# Tuning a minibinder against a bacterial transposase-family protein

The target is a bacterial protein annotated among the transposases and their inactivated derivatives. The site spans several helices and their neighboring loops, with many lysines set among aromatic and aliphatic side chains.

Target sequence: MNIFYLDPDPIRCAIFHGNKHVVKMILEYSQLLCAAHHLCDNVLCDDERAVLYKCTHQNHPCAVWVRGSKSHYDWLYRLFIALCDEYTHRYGKVHLTDQKLRHILLNCPISTDTPFIAPPQVMPDEYQGDDTVDAYRTYYRCGKADILAYTNRPTPDWL

Starting binder, a helical chain of 90 residues: SKDREYIERLMNEDEAFFLILAEYYSVIAMQDPELSGKETFKKAIDTARENGETEKADEVEEYAGDSEEFHQDFQEIKNEFWNELDGDDQ

In silico complex, binder last:
Amino acid sequence: MNIFYLDPDPIRCAIFHGNKHVVKMILEYSQLLCAAHHLCDNVLCDDERAVLYKCTHQNHPCAVWVRGSKSHYDWLYRLFIALCDEYTHRYGKVHLTDQKLRHILLNCPISTDTPFIAPPQVMPDEYQGDDTVDAYRTYYRCGKADILAYTNRPTPDWL
Amino acid sequence: SKDREYIERLMNEDEAFFLILAEYYSVIAMQDPELSGKETFKKAIDTARENGETEKADEVEEYAGDSEEFHQDFQEIKNEFWNELDGDDQ
């Protein structure tokens, strides 16, 4: 589980996700957001809670980061909906997670509002570095090149 | 096996459909983890049909039939495919 922090702006970050990551990371980012709802404030009605994915990996550094501040949850939610829009742009369909969770996950269950910090770097150590955007762009370029493709989007110029 | 070859060919020749089917399977499994693999796959195929992939869904369902081996192989290959995309040290 990575948060692929490819740009500080969540809309640009989503556009830089490769085709396969658009599909997969909608699942993974929504699981992180769902875990926050299981472990933090109850801001949903029973019917909304019933739609949430079951809580998994609650001690993963990314899951801890999401729960650490309202600013982290809100940033990841913006990335999540930008990826859902990206999926529709590239595939002409609506992701099943998008259909189920887009409006439910808008409700942030975290009241602690500390300043934003970049997500944790959990990729292999050889790609890690002082700047998280540069680290994840290096991981893409050097570690993920073989799986990257971009439909109806230009390849990022930093690859 | 014949089933692995079929699924791998689907991945290579129609990656977009494979990705969508893997998505639907994963979502259904995450919401209803008590379903069998066969039940989860059937719901994923039905969802693909509802979302405009009727012809491809019918072809894959016809191949799969009632085969327990096919459903296990699909799960294994889908999980292998998802795991190769991430590379988390965790």

All structures and binding outcomes here are computed, and none has been checked by experiment. Every replacement is in the binder, and each mutant is compared with the baseline, the best design up to that point.

## Gln31→Val + Asn51→Asp + Glu53→Lys

Variant Gln31→Val + Asn51→Asp + Glu53→Lys behaves as a poorer binder in the prediction. Gln31, on binder helix 2, hydrogen-bonds to the target's Lys100 and Val51 backbone; valine can do neither and only rests against target Tyr53. The new Asp51 pairs with target Lys93, but Lys53 gives up the salt bridge that glutamate made there. The lost polar contacts probably outweigh the new one.

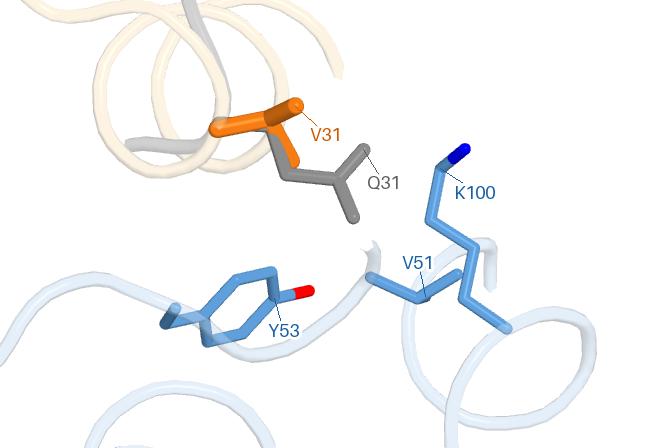
Gln31→Val near target Val51, Tyr53 and Lys100, with the old side chain gray, the new one orange and target residues blue. These views use one predicted model apiece and draw its polar contacts as dashes; some don't hold up in repeat predictions, and the text doesn't count them.

## Glu23→Asp + Asp86→Gln

Given Glu23→Asp + Asp86→Gln, the mutant is expected to fall far short of the baseline. Glu23 reaches from binder helix 2 to hydrogen-bond with target Tyr87, His95 and the Leu96 backbone. Aspartate, one carbon shorter, makes none of these bonds. In the binder's tail, Gln86 loses aspartate's hold on target Met1 and Asn2 and its salt bridge to Lys24. The whole binder shifts, and either replacement could be responsible.

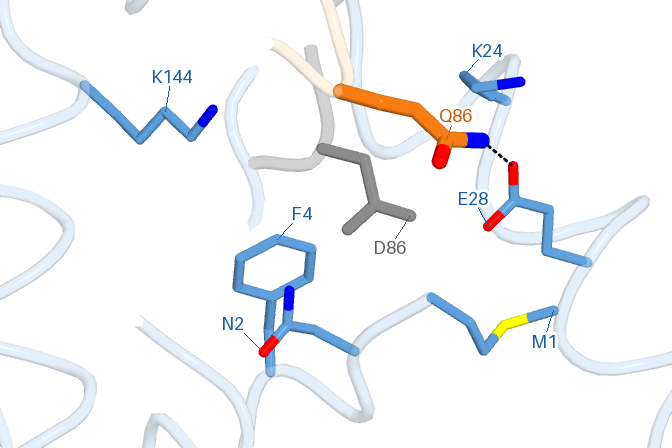
Asp86→Gln with target Met1, Asn2, Lys24 and Lys144.

## Glu23→Thr + Gln31→Glu

Per the model, binding after Glu23→Thr + Gln31→Glu drops steeply. Threonine touches target Val23 and His95 but appears too short to rebuild the glutamate's hydrogen bonds. Glu31 keeps glutamine's shape, yet a carboxylate cannot donate to a backbone carbonyl, and the bond to target Val51 disappears, along with the Lys100 contact.

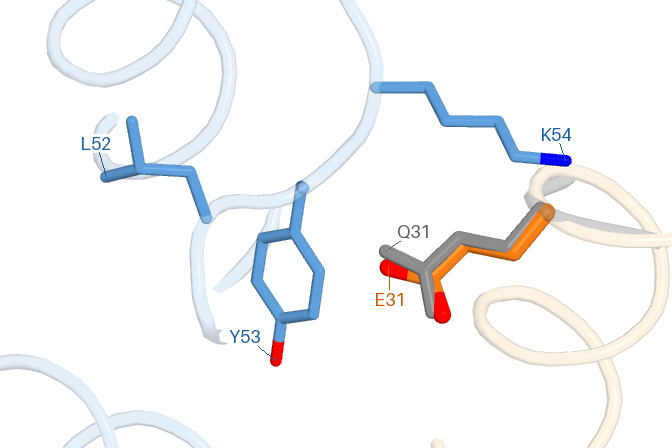
Gln31→Glu near target Leu52, Tyr53 and Lys54, with the old binder laid onto the new pose.

## Gln31→Arg + Pro33→Phe + Leu85→Val

The Gln31→Arg + Pro33→Phe + Leu85→Val form is predicted to grip the target less tightly. Arginine trades glutamine's hydrogen bonds for a positive charge beside target Lys100. Phe33 lies against target Lys54, as proline did. At the end of binder helix 5, Leu85 fits among target Lys20, Lys24 and Ile147; valine keeps the backbone hydrogen bonds but misses Ile147. Charge repulsion and reduced packing may both contribute.

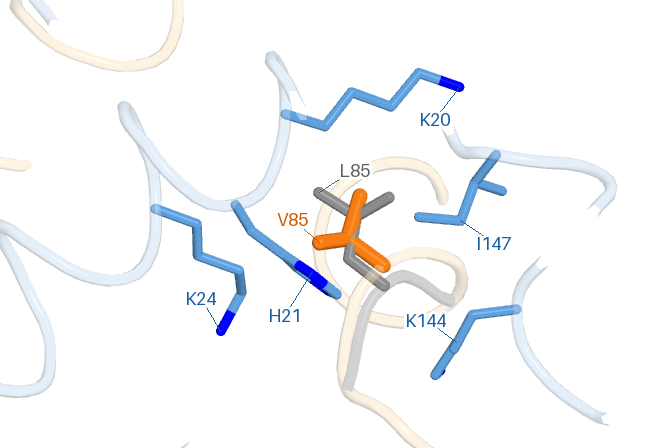
Leu85→Val among target Lys20, His21, Lys24, Lys144 and Ile147.

## Ala29→Gln + Thr47→Ile

Variant Ala29→Gln + Thr47→Ile is modelled as an improved binder and becomes the baseline. Binder position 29 has no lasting target contact before or after, and Ile47, on helix 3, only grazes the target Leu96 that threonine packed against. Binder Met30 gains a main-chain hydrogen bond with target Lys54, while some packing on Lys20 and Lys93 is lost. The replaced residues' own contacts do not explain the gain.

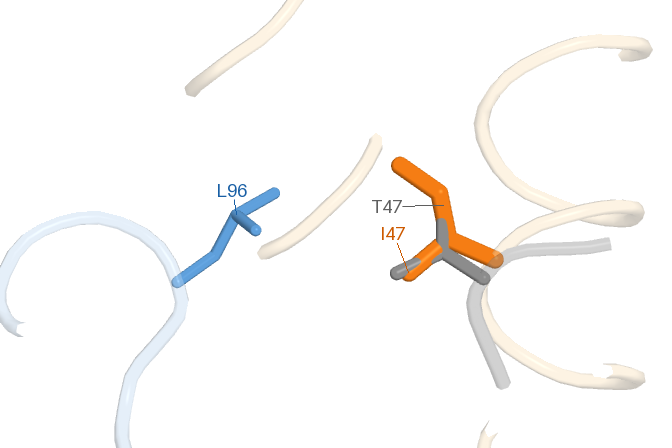
Thr47→Ile beside target Leu96.

## Leu85→Gln + Asp86→Val

With Leu85→Gln + Asp86→Val, the mutant is expected to bind less well than the baseline. Gln85 still reaches target Ile147 and hydrogen-bonds to Lys20, but the backbone bonds from this position to His21 and Lys144 are gone. Val86 settles against target His21 and Lys24, leaving Met1, Asn2 and Phe4. The binder's tail seems to lose its attachment to the target's N-terminus.

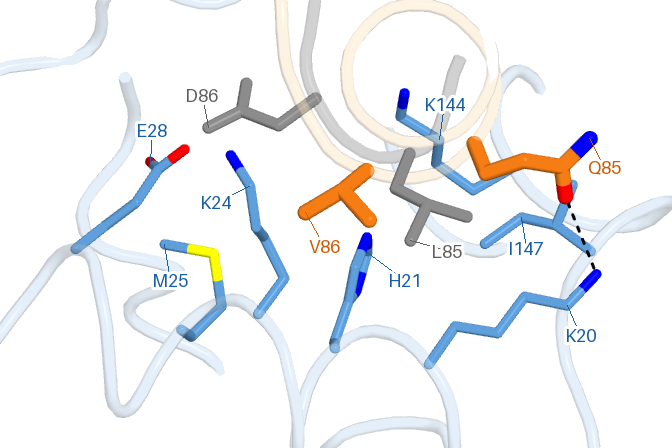
Leu85→Gln + Asp86→Val with target Lys20, His21, Lys24, Lys144 and Ile147.

## Ile20→Leu + Trp82→Asp + Asp88→Ser

Predicted binding after Ile20→Leu + Trp82→Asp + Asp88→Ser moves neither up nor down, so the baseline stays. Leu20 packs on target Lys93 just as isoleucine did. Asp82 gives up tryptophan's contact with target Leu27 but forms a salt bridge with Lys24, which may compensate. Ser88 hydrogen-bonds to target Asn2 where aspartate bonded to the Met1 backbone.

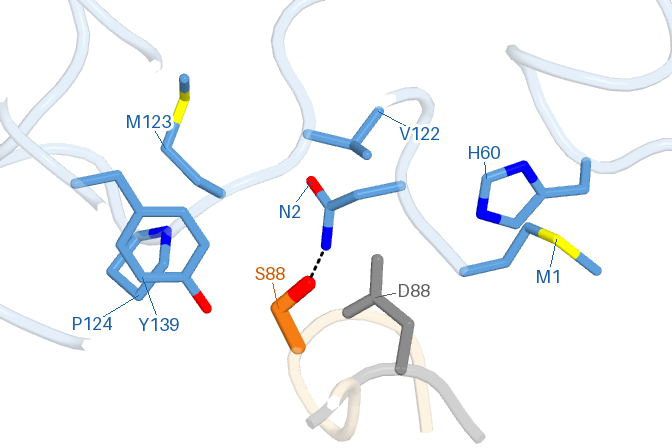
Asp88→Ser near target Met1, Asn2, Pro124 and Tyr139.

## Leu19→Met + Leu85→Thr

The Leu19→Met + Leu85→Thr form holds the target less tightly in the model. Met19, on binder helix 2, keeps target Val23 and exchanges Tyr91 for Lys20. Thr85 preserves the backbone hydrogen bonds but no longer packs against target Lys24 or Ile147, and neighboring Asp86 loses contacts with the target's N-terminus. As with valine, a short branched side chain seems to underfill this spot.

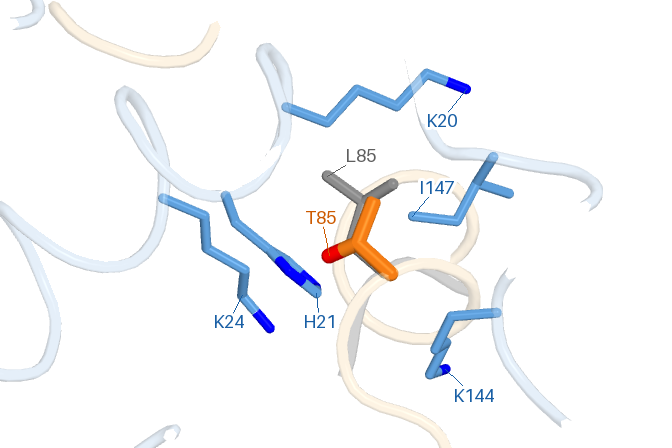
Leu85→Thr among target Lys20, His21, Lys24, Lys144 and Ile147.

## Glu23→Asn + Glu53→Asp

Variant Glu23→Asn + Glu53→Asp is predicted to be a badly compromised binder. Asn23 hydrogen-bonds to target His95 and the Leu96 backbone but loses Tyr87, and further along the helix the bonds to the target's Val51 and Lys54 backbone go too. Asp53 gains a salt bridge with target Lys93, so suspicion falls on position 23, where glutamate's length and charge may both matter.

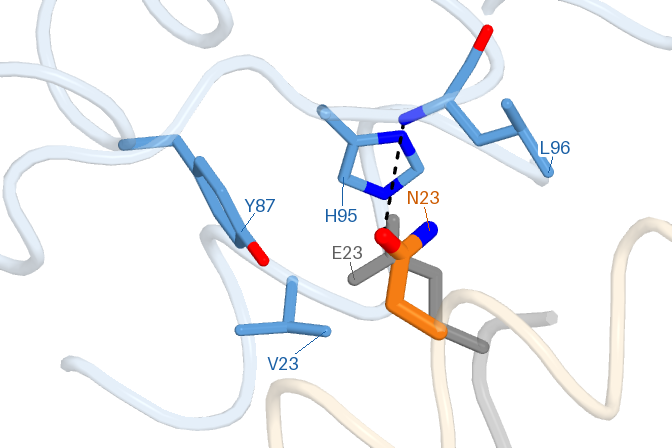
Glu23→Asn with target Val23, Tyr87, His95 and Leu96.

## Ile20→Gln + Glu84→Asp

Given Ile20→Gln + Glu84→Asp, the mutant is expected to match the baseline, and it is not carried forward. Gln20 replaces packing on target Lys93 with a hydrogen bond; lysine, with its hydrocarbon stem and charged tip, can accommodate either. Asp84 loses a backbone bond to target Lys144, while binder Asp86 gains a salt bridge with target Lys24.

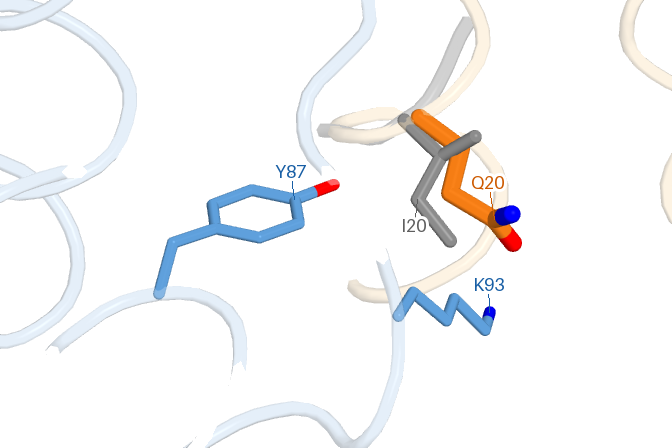
Ile20→Gln near target Tyr87 and Lys93.

## Phe81→Leu + Asp86→Glu + Asp89→Gln

In the model, Phe81→Leu + Asp86→Glu + Asp89→Gln leaves binding about level, and the baseline stands. Leu81 loses phenylalanine's contact with target Lys20. Glu86 stays hydrogen-bonded to the target's N-terminus, through the Met1 and Asn2 backbone, suggesting that either acid can serve there. Gln89 removes a negative charge near target Glu28 and rests on Pro124.

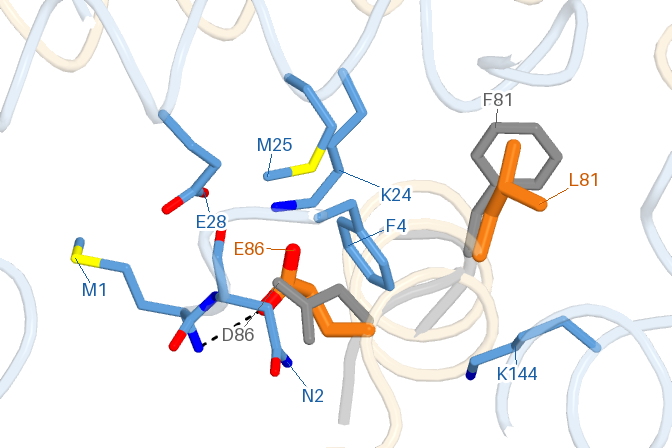
Phe81→Leu + Asp86→Glu with target Met1, Asn2, Phe4, Lys24 and Met25.

## Glu23→Leu + Tyr24→Leu

The Glu23→Leu + Tyr24→Leu form has a far weaker predicted grip. Leu23 finds packing on target Val23, Leu27 and His95 but cannot hydrogen-bond through its side chain. Leu24 only brushes target Leu96, which the tyrosine packed against. Hydrophobic contact at position 23 is apparently a poor substitute for the polar network, though the lost ring may share the blame.

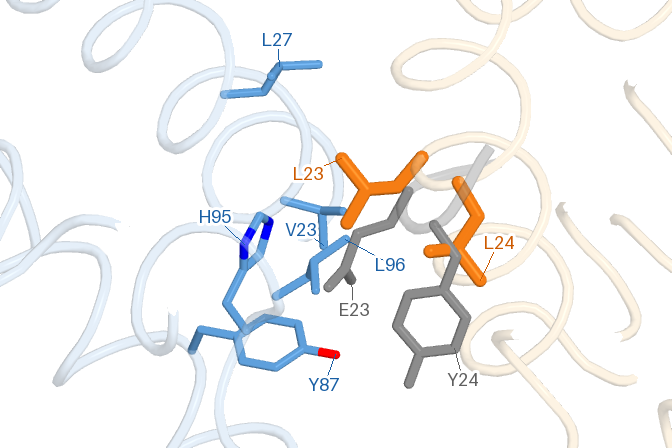
Glu23→Leu + Tyr24→Leu with target Val23, Leu27, Tyr87, His95 and Leu96.

## Ile28→Val + Arg49→Lys + Phe81→Leu

Variant Ile28→Val + Arg49→Lys + Phe81→Leu behaves as a better binder in the calculation and becomes the baseline. None of the new side chains keeps steady contact with the target, and Leu81 again gives up target Lys20. The gains lie elsewhere: binder Ile47 and Glu53 pack on target Leu96 and Lys93, and binder Asn51 hydrogen-bonds to target Gln99. The helices may settle differently, but no single replacement can be credited.

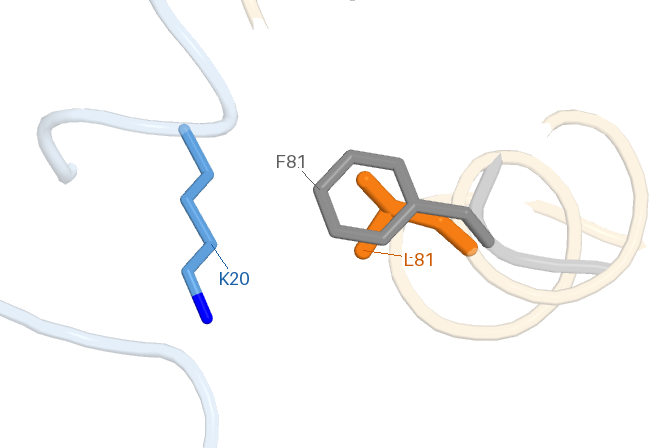
Phe81→Leu near target Lys20.

## Ser26→Ala + Asp89→Asn + Gln90→Glu

Carrying Ser26→Ala + Asp89→Asn + Gln90→Glu, the mutant is expected to fall short of the baseline. Binder position 26 only skims target Leu27 either way. Asn89 makes new hydrogen bonds with target Val122, Met123 and Asp125, while Glu90 moves from target Met123 to Pro61. The contacts do not account for the decline; added bonds at a probably mobile chain end may be worth little.

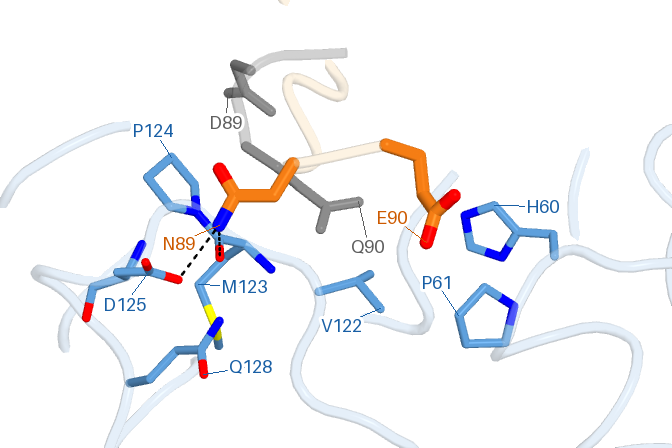
Asp89→Asn + Gln90→Glu near target Pro61, Val122, Met123, Pro124 and Asp125, with the old binder superposed on the new pose.

## Val27→Phe + Gln31→Trp

Per the model, binding after Val27→Phe + Gln31→Trp moves downward. Phe27 touches the same target residues as valine, Tyr53, Leu96 and Lys100, so its bulk buys no new partner. Trp31 leans on target Val51 and bonds to Lys54 through its backbone, but glutamine's bonds to the Val51 and Leu52 backbone vanish, as does binder Met30's bond to Lys54. This target loop seems to suit a slender amide better.

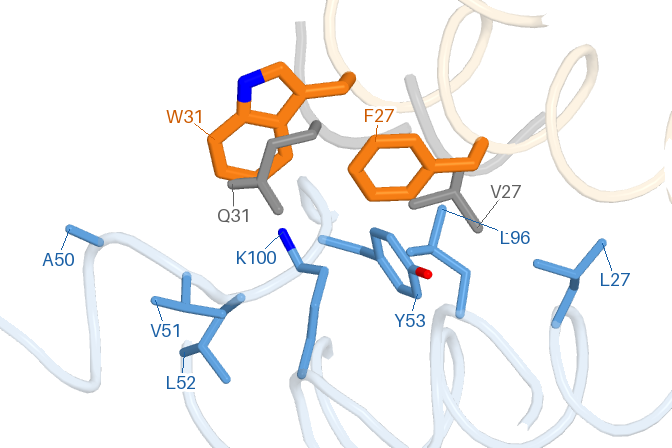
Val27→Phe + Gln31→Trp with target Val51, Leu52, Tyr53, Leu96 and Lys100.

## Glu34→Asp + His71→Ala + Gln75→Glu

The Glu34→Asp + His71→Ala + Gln75→Glu form is predicted to grip about as tightly, and the baseline is kept. Binder position 34 is in a loop and the other two are on helix 5. None makes sustained target contact before or after, which fits the unchanged outcome.

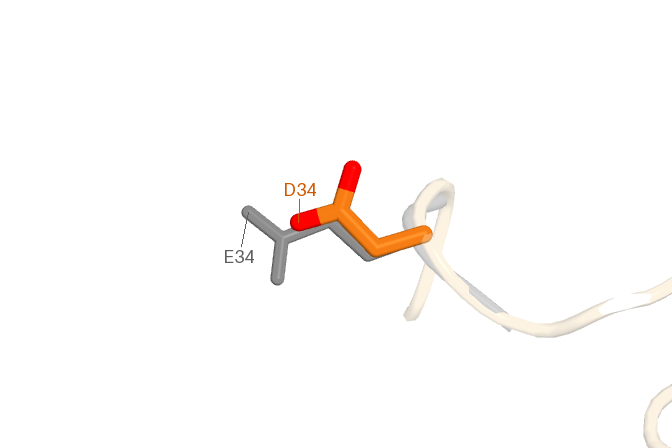
Glu34→Asp, with no target residue close enough to draw.

## Asn51→His + Leu85→Asp + Gln90→Lys

Variant Asn51→His + Leu85→Asp + Gln90→Lys is modelled as a much poorer binder. His51 preserves asparagine's bonds to target Lys93 and Gln99, while Lys90 lets go of target Met123. Asp85 forms salt bridges with target Lys24 and Lys144 but loses leucine's packing on Lys20 and Ile147 and its backbone bonds. Despite the surrounding positive charge, this spot appears to prefer a nonpolar side chain that can lie along the lysine stems.

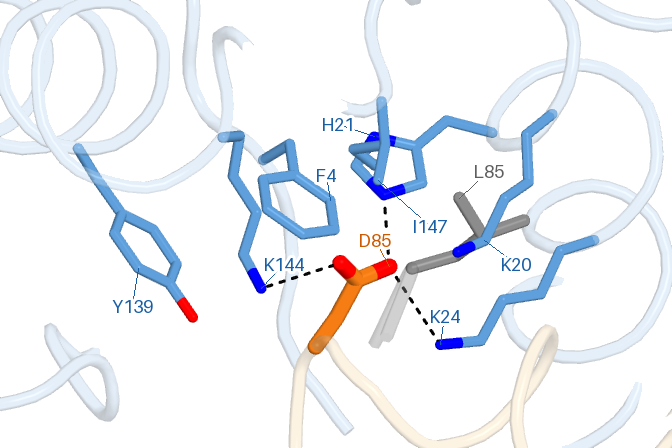
Leu85→Asp among target Lys20, His21, Lys24, Lys144 and Ile147, with the old binder laid onto the new pose.

## Tyr24→Asn + Glu53→Pro

Given Tyr24→Asn + Glu53→Pro, the mutant is expected to fall far below the baseline. Asn24 leaves target Leu96, and binder Glu23 loses its bond to that residue's backbone. Pro53 abandons the salt bridge with target Lys93 and may also disturb binder helix 4. Both replacements plausibly loosen the hold on the same stretch of target.

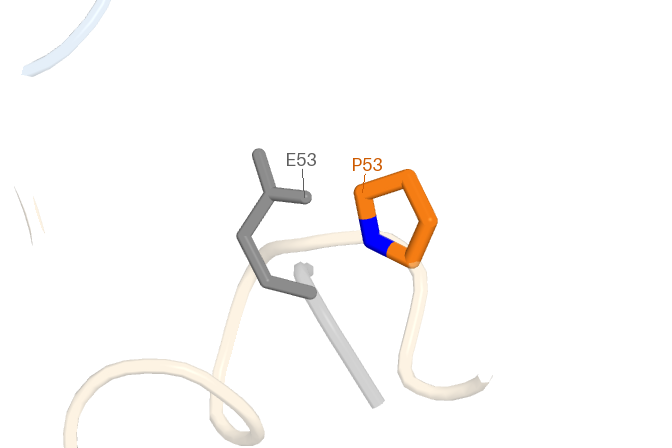
Glu53→Pro, with the old binder superposed on the new pose and no target residue near enough to draw.

## The final design

The best design carries Ala29→Gln + Thr47→Ile and Ile28→Val + Arg49→Lys + Phe81→Leu. It is predicted to bind far better than the starting binder, with a confidently modelled interface. Of these replacements, only Ile47 steadily touches the target, so much of the gain may be indirect.

Final sequence: SKDREYIERLMNEDEAFFLILAEYYSVVQMQDPELSGKETFKKAIDIAKENGETEKADEVEEYAGDSEEFHQDFQEIKNELWNELDGDDQ

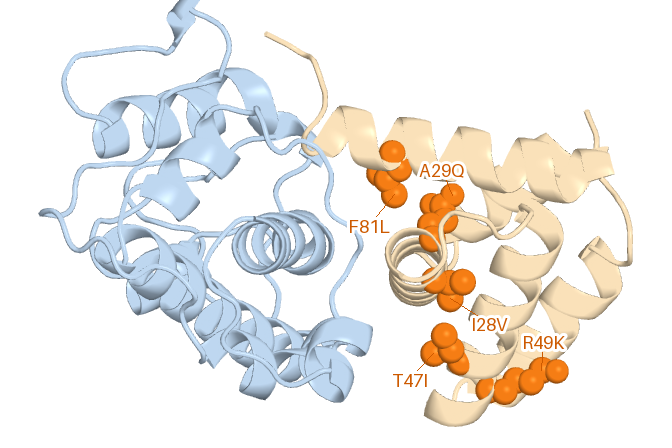
The final complex, with the target pale blue, the binder pale orange and side chains that differ from the start as orange spheres.

## What this target wants from a binder

Because replacements came in groups, preferences at single positions are inferences. The predictions most strongly favor glutamate at binder position 23, reaching target Tyr87, His95 and the Leu96 backbone; every mutant that replaces it fares far worse. The same holds for the neighboring Tyr24, whose ring covers target Leu96. They also favor glutamine at binder position 31, bonding to the target's Val51 and Leu52 backbone, and leucine at 85, packed among target Lys20, Lys24 and Ile147.

In support, the models favor an acid at binder position 86 for the target's N-terminus, and they retain the binder's Glu53 against target Lys93 and its compact Val27 against target Tyr53 and Leu96. Binder positions 20, 34, 71, 75, 82, 84 and 88 look more forgiving.

The predictions argue against shortening or neutralizing the binder's Glu23, shrinking its Tyr24, putting charged or hydrophobic side chains at 31, and using short or polar ones at 85. A new salt bridge to one of the target's lysines is no assurance of better predicted binding when it displaces packing or backbone hydrogen bonds.